# Side-chain changes in a minibinder against a Halobacterial output domain-containing protein

The target is a Halobacterial output domain-containing protein from an Actinomycetes bacterium.

Target sequence: MTEAREARLAHNESVFRTVNESINGIAIALGGDQPYEFICECSTSDCFERLVLTLAEYEHVRADGAYFLLAAGHEDIEVELVVETHDAYVIVEKDGVAGLAAHDADPRA

Starting binder: NPLSSEDEEMRRFAIRVLAIAYVIIRRNGADIDEEEMIREWLREGLIEEEDVRELREAIAEELARN

Folding the sequences together gives this model.
Amino acid sequence: MTEAREARLAHNESVFRTVNESINGIAIALGGDQPYEFICECSTSDCFERLVLTLAEYEHVRADGAYFLLAAGHEDIEVELVVETHDAYVIVEKDGVAGLAAHDADPRA
Amino acid sequence: NPLSSEDEEMRRFAIRVLAIAYVIIRRNGADIDEEEMIREWLREGLIEEEDVRELREAIAEELARN
Repeated sequence: MTEAREARLAHNESVFRTVNESINGIAIALGGDQPYEFICECSTSDCFERLVLTLAEYEHVRADGAYFLLAAGHEDIEVELVVETHDAYVIVEKDGVAGLAAHDADPRA
Repeated sequence: NPLSSEDEEMRRFAIRVLAIAYVIIRRNGADIDEEEMIREWLREGLIEEEDVRELREAIAEELARN
């Protein structure tokens, strides 16, 4: 995998995260403790799996700019470290160059 | 100026992700107008003016799938 390809994949993953932030911002205005739908952030061209999290659960995912929300089983252990495992989703951390790019692209930073 | 094939794929991918996001936002219970959502995304820099027509088309397609 070339450095240019790695940067594009990190960009795509940042797009998913940014979109989930937009979903979250609107859901905050609706309020409540009920779960909301978010998008799997695995950035494959054929994954648009929806994940159901409360606002509090989603905020936990965003605690670190290198954390991503993935459907369970969509993680790539060669480049991602599973931080938490839940029934329907996992939280992963990007490492190395990919993690730095993901952190730099963090919309909350 | 024509974009590279890979840059074009990334652009189309981002547009489709935004279209799906709008469907999700409505399913989450938000009563936000499509044009208002597009305006906010333009303001935030998530989409560019030249891509808005394609986003509208993608939203229509995603709504039709459901």

Every structure and effect on binding here is a computer prediction, not a measurement.

## M10R

Met10, on the binder's first helix, rests against the target's Arg8 and His11. Probably, M10R leaves the modelled binder holding the target just as tightly, so the start remains the baseline, the design each candidate is built on. Arg10 loses His11 but still touches Arg8, and its long aliphatic stem may substitute for methionine.

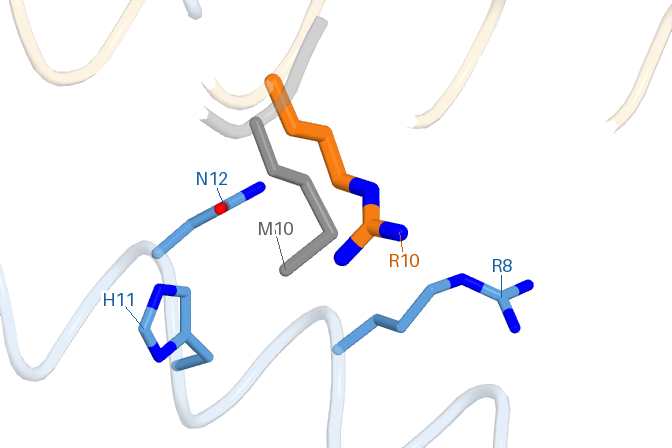
M10R beside target Arg8, His11 and Asn12, with the old side chain gray, the new one orange and target residues blue. Each close-up shows one of several predicted models, with close polar atoms joined by dashes; the text counts only contacts that most of the models share.

## E34P

Binder Glu34, in the second helix, has no stable contact with the target. What E34P does to predicted binding is improve it, and this candidate becomes the baseline. Pro34 has no stable contact either, so the interface offers no explanation, though proline might stiffen the local backbone.

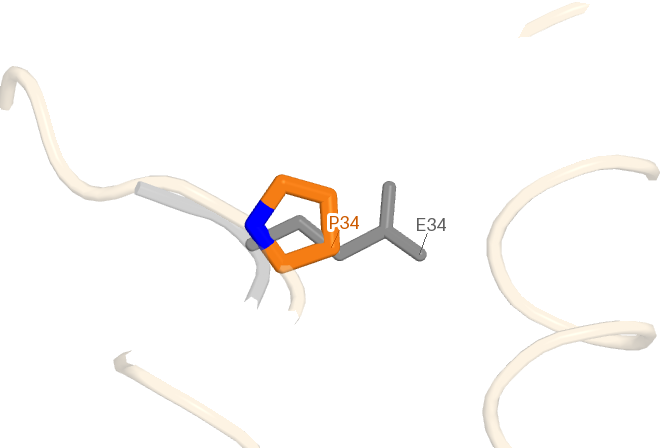
E34P, with no target residue near enough to draw.

## I25M

Binder Ile25, in the first helix, sits against target Ile23 and Ile26. Computed for I25M: weaker binding to the target, so Ile25 stays. Met25 keeps both neighbours and adds target Ser22, but the binder shifts and its Phe13 leaves target Asn12 and Val15. A branched, less flexible side chain may seat the helix better.

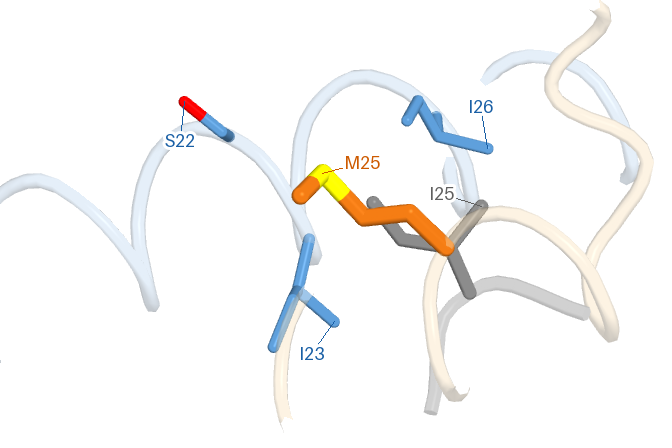
I25M beside target Ser22, Ile23 and Ile26.

## E9D+A30P

Binder Glu9, in the first helix, forms a salt bridge with target Arg8, while the binder's loop residue Ala30 grazes target Ile26 and Leu30. The pair is predicted to leave the binder holding on far less tightly, and is dropped. Asp9 has no lasting contact, Pro30 meets Ile26, and the binder moves. Aspartate may be too short for Arg8, or proline may distort the loop.

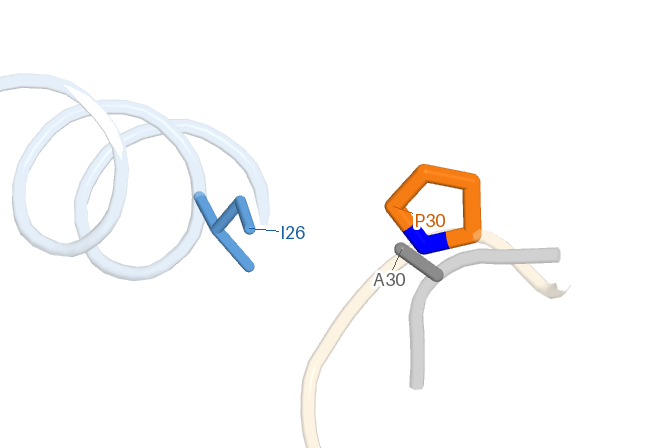
A30P near target Ile26, with the old binder laid onto the new pose.

## E9Q+A30L

This candidate also replaces binder Glu9, the partner of target Arg8, and the lightly engaged Ala30. Its predicted effect is to reduce binding sharply, and the baseline stands. Gln9 only brushes Arg8. The new leucine reaches target Ile26, Ala27 and Leu30, but binder Phe13, Val17 and Ile25 each lose hydrophobic contact. Either the lost charge or the added bulk could be responsible.

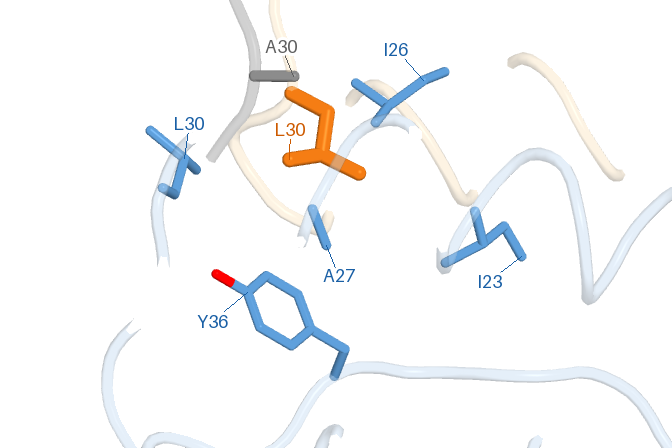
A30L among target Ile23, Ile26, Ala27, Leu30 and Tyr36.

## E6V+E9Y

Binder Glu6 and Glu9 both form salt bridges with target Arg8. Computed for E6V+E9Y: essentially unaltered binding, so the pair is not kept. Val6 touches target Ala4, while Tyr9 lies against Arg8 and hydrogen-bonds to target Asn12. These contacts may offset the lost salt bridges.

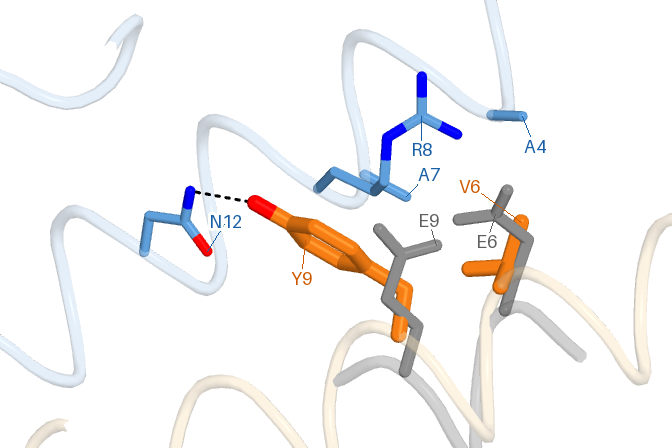
E6V+E9Y beside target Ala4, Ala7, Arg8 and Asn12.

## E54D

Binder Glu54, in the third helix, makes no lasting target contact. Probably, E54D leaves the modelled binder attached just as tightly, and Glu54 stays. Asp54 is equally uninvolved and has the same charge, which likely explains the result.

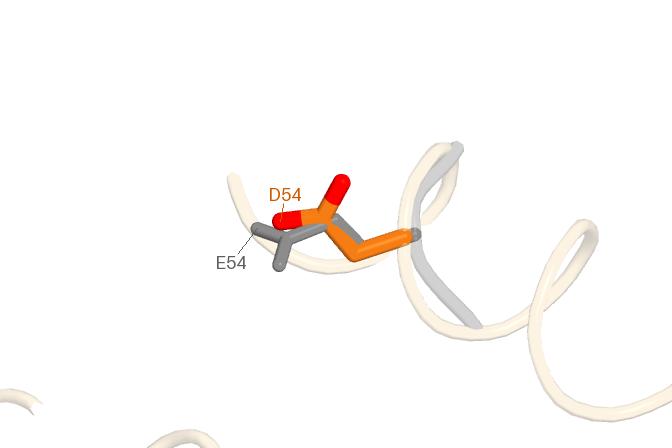
E54D, with no target residue close enough to show.

## E9S+F13Y+I25K

Binder Glu9 pairs with target Arg8, and binder Ile25 meets target Ile23 and Ile26. Between them, Phe13 nestles among target Asn12, Val15, Phe16, Ser45 and Phe48. What this candidate does to computed binding is reduce it greatly, and it is discarded.

Ser9 loses Arg8, and Lys25 hydrogen-bonds to target Ser22 but brings a charge beside the isoleucines. Tyr13 leaves Asn12 and Val15 and hydrogen-bonds to the backbone of target Cys42, Thr44 and Cys47. The new bonds may not repay the cost of burying polar groups, though no single change can be blamed.

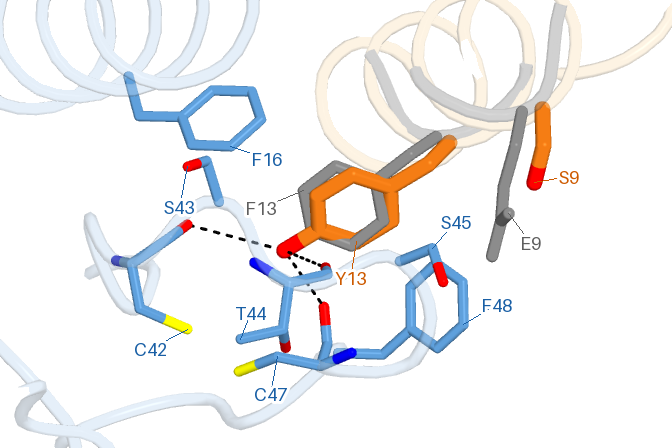
E9S+F13Y near target Phe16, Cys42, Thr44, Ser45, Cys47 and Phe48, with the old binder laid onto the new pose.

## A14V

Binder Ala14, in the first helix, touches target Val15. Computed for A14V: about the same binding, so Ala14 stays. Val14 still meets Val15, but binder Phe13 and Val17 no longer do, suggesting that extra bulk merely redistributes the packing.

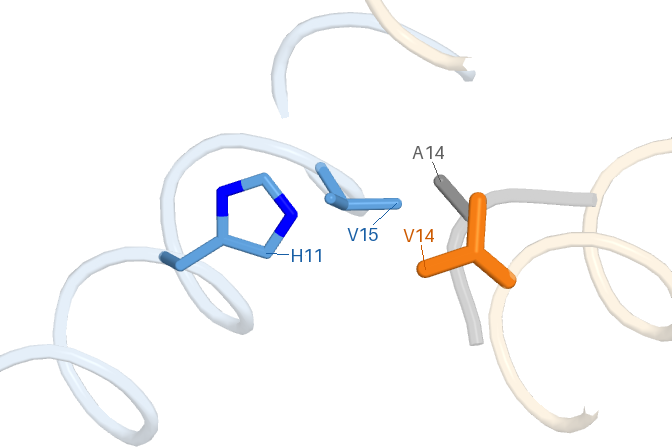
A14V beside target His11 and Val15.

## M10R with Pro34 in place

In this baseline, binder Met10 touches target Arg8 and His11, with a backbone hydrogen bond to the latter. M10R is predicted to leave binding about as tight, and the baseline holds. Arg10 touches both residues without that bond, so it again seems an even swap.

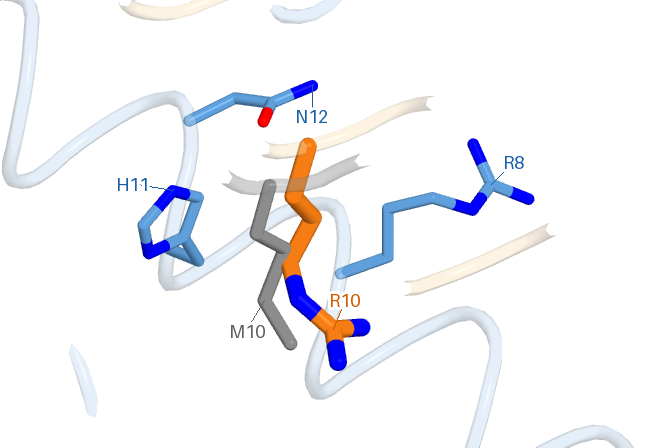
M10R near target Arg8, His11 and Asn12.

## I20F

Binder Ile20, in the first helix, leans on target Phe48. What I20F does to predicted binding is essentially nothing, and Ile20 stays. The ring spans target Ile39, Phe48 and Arg50, but binder Phe13 loses Phe48, so gain and loss may cancel.

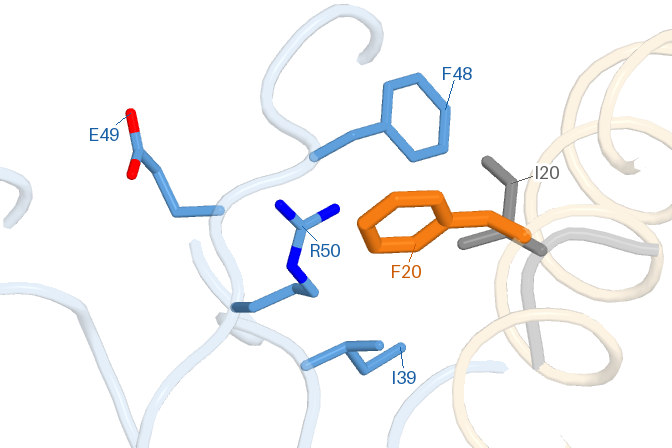
I20F beside target Ile39, Phe48, Glu49 and Arg50.

## I24R+W41Q

Binder Ile24 contacts target Ile23, Glu37 and Arg50, and Trp41, on the binder's second helix, hydrogen-bonds to target Ser22. Computed for I24R+W41Q: weaker binding, so neither change is kept. Gln41 preserves the hydrogen bond, Arg24 trades its packing for a salt bridge with Glu37, and the binder shifts. Lost hydrophobic contact is a plausible cause, but removing the tryptophan ring may also matter.

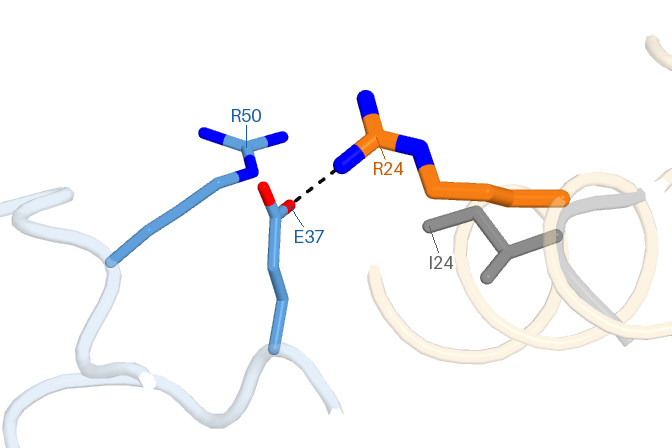
I24R near target Glu37 and Arg50, with the old binder laid onto the new pose.

## E9Y+M10R

Binder Glu9 pairs with target Arg8, and binder Met10 touches target Arg8 and His11. Probably, E9Y+M10R leaves the modelled binder gripping more tightly, and it becomes the baseline.

Tyr9 lies against Arg8 and hydrogen-bonds to target Asn12, while Arg10 keeps the packing and backbone hydrogen bond with His11. M10R alone is neutral, as is E9Y with E6V. Tyrosine may therefore help only when binder Glu6 keeps its salt bridge, or it may need Arg10 beside it.

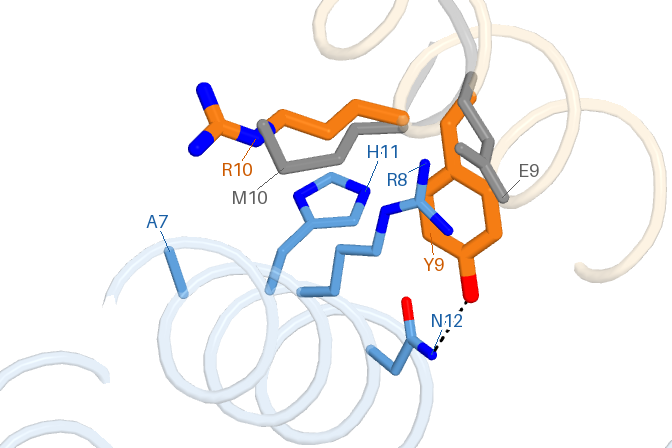
E9Y+M10R beside target Ala7, Arg8, His11 and Asn12.

## R10T+F13Y+M37Y

Binder Arg10 engages target His11, and binder Phe13 sits among target Asn12, Val15, Phe16 and Phe48. Met37, on the binder's second helix, touches target Ile26. The predicted effect of this candidate is a large drop in binding, and it is set aside.

Thr10 moves to target Arg8, Tyr37 keeps Ile26, and Tyr13 bonds to the backbone of target Thr44 and Cys47. Binder Glu6 and Tyr9 both lose Arg8. As in the earlier F13Y candidate, the hydroxyl may draw the helix toward this target loop, although that change is not isolated.

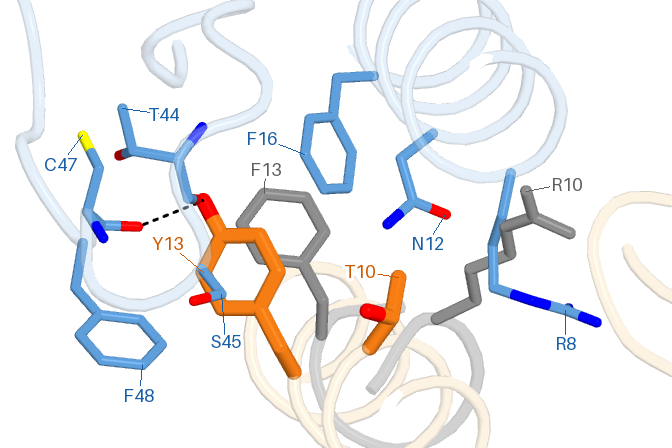
R10T+F13Y near target Arg8, Asn12, Phe16, Thr44, Cys47 and Phe48, with the old binder laid onto the new pose.

## L18A+V23A+E36V

In the binder's first helix, Leu18 grazes target Val19 and Val23 grazes target Arg50. Glu36, in its second helix, has no stable target contact. Computed for L18A+V23A+E36V: tighter binding, making this the baseline. Ala18 still only brushes Val19, and Ala23 and Val36 have no lasting target partners. The contacts do not explain the gain, which might come from how the binder's own helices fit together.

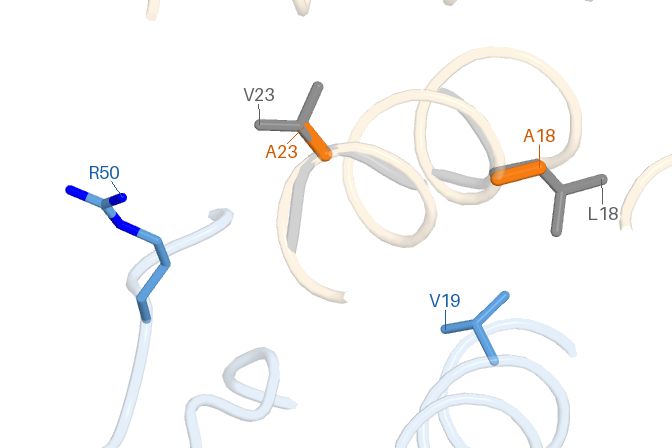
L18A+V23A near target Val19 and Arg50.

## F13M+A21S+G29P

Binder Phe13 contacts target Asn12, Val15, Phe16 and Phe48. Binder Ala21 rests on target Val19, and Gly29, in the binder's loop, skims target Leu30. These changes are predicted to leave binding far weaker, and are dropped. The binder cannot be placed reliably, so no new contacts can be read. Losing the ring, putting a hydroxyl against valine and restricting a glycine loop could each contribute.

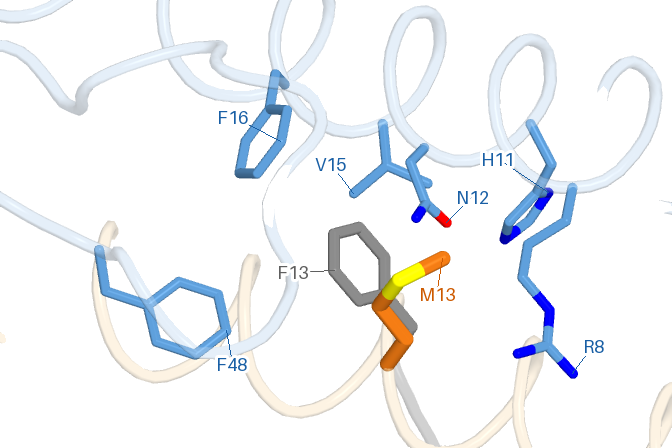
F13M laid onto the earlier design's pose, near target Arg8, His11, Asn12, Val15, Phe16 and Phe48.

## The final design and what the target wants

The best design carries E9Y+M10R+L18A+V23A+E34P+E36V. It is predicted to bind far better than the start, with a confidently modelled interface.

Final binder: NPLSSEDEYRRRFAIRVAAIAYAIIRRNGADIDPEVMIREWLREGLIEEEDVRELREAIAEELARN

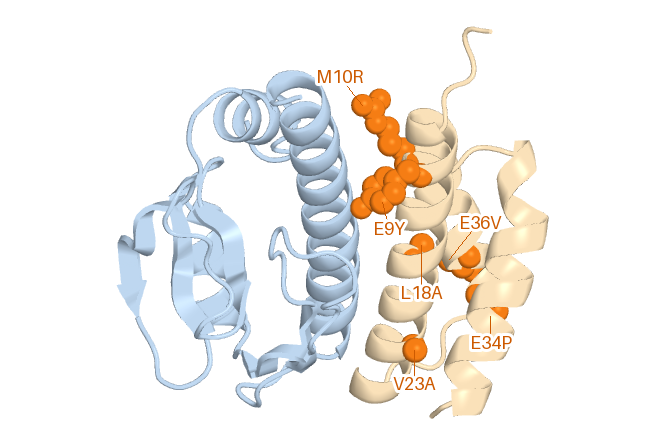
The final complex, with the target pale blue, the binder pale orange and side chains that differ from the start as orange spheres.

The predictions favor a hydrophobic face along the binder's first helix. Its Phe13, Val17, Ile20 and small Ala21 cover the patch around target Val15, Phe16, Val19 and Phe48. Its branched Ile24 and Ile25, with Met37 from the second helix, extend that face over target Ile23, Ile26 and Ile39.

Around the rim, they favor polar partners. Binder Glu6, Arg16 and Arg27 form salt bridges with target Arg8, Asp46 and Glu37, respectively. Binder Tyr9 and Arg10 together engage target Arg8, His11 and Asn12. Binder Asn28 hydrogen-bonds to the backbone of target Glu37, and binder Trp41 to target Ser22. Several of these positions are never varied, so their roles rest on modelled contacts alone.

Extra bulk at binder position 14 or 20 brings no predicted gain, and methionine at 25 is disfavored. With less certainty, since the changes come in combinations, the predictions argue against replacing binder Phe13, placing a positive charge at 24 or 25, or giving position 9 a side chain that lets go of target Arg8. They also favor some changes with little or no target contact, namely E34P and L18A+V23A+E36V as a set.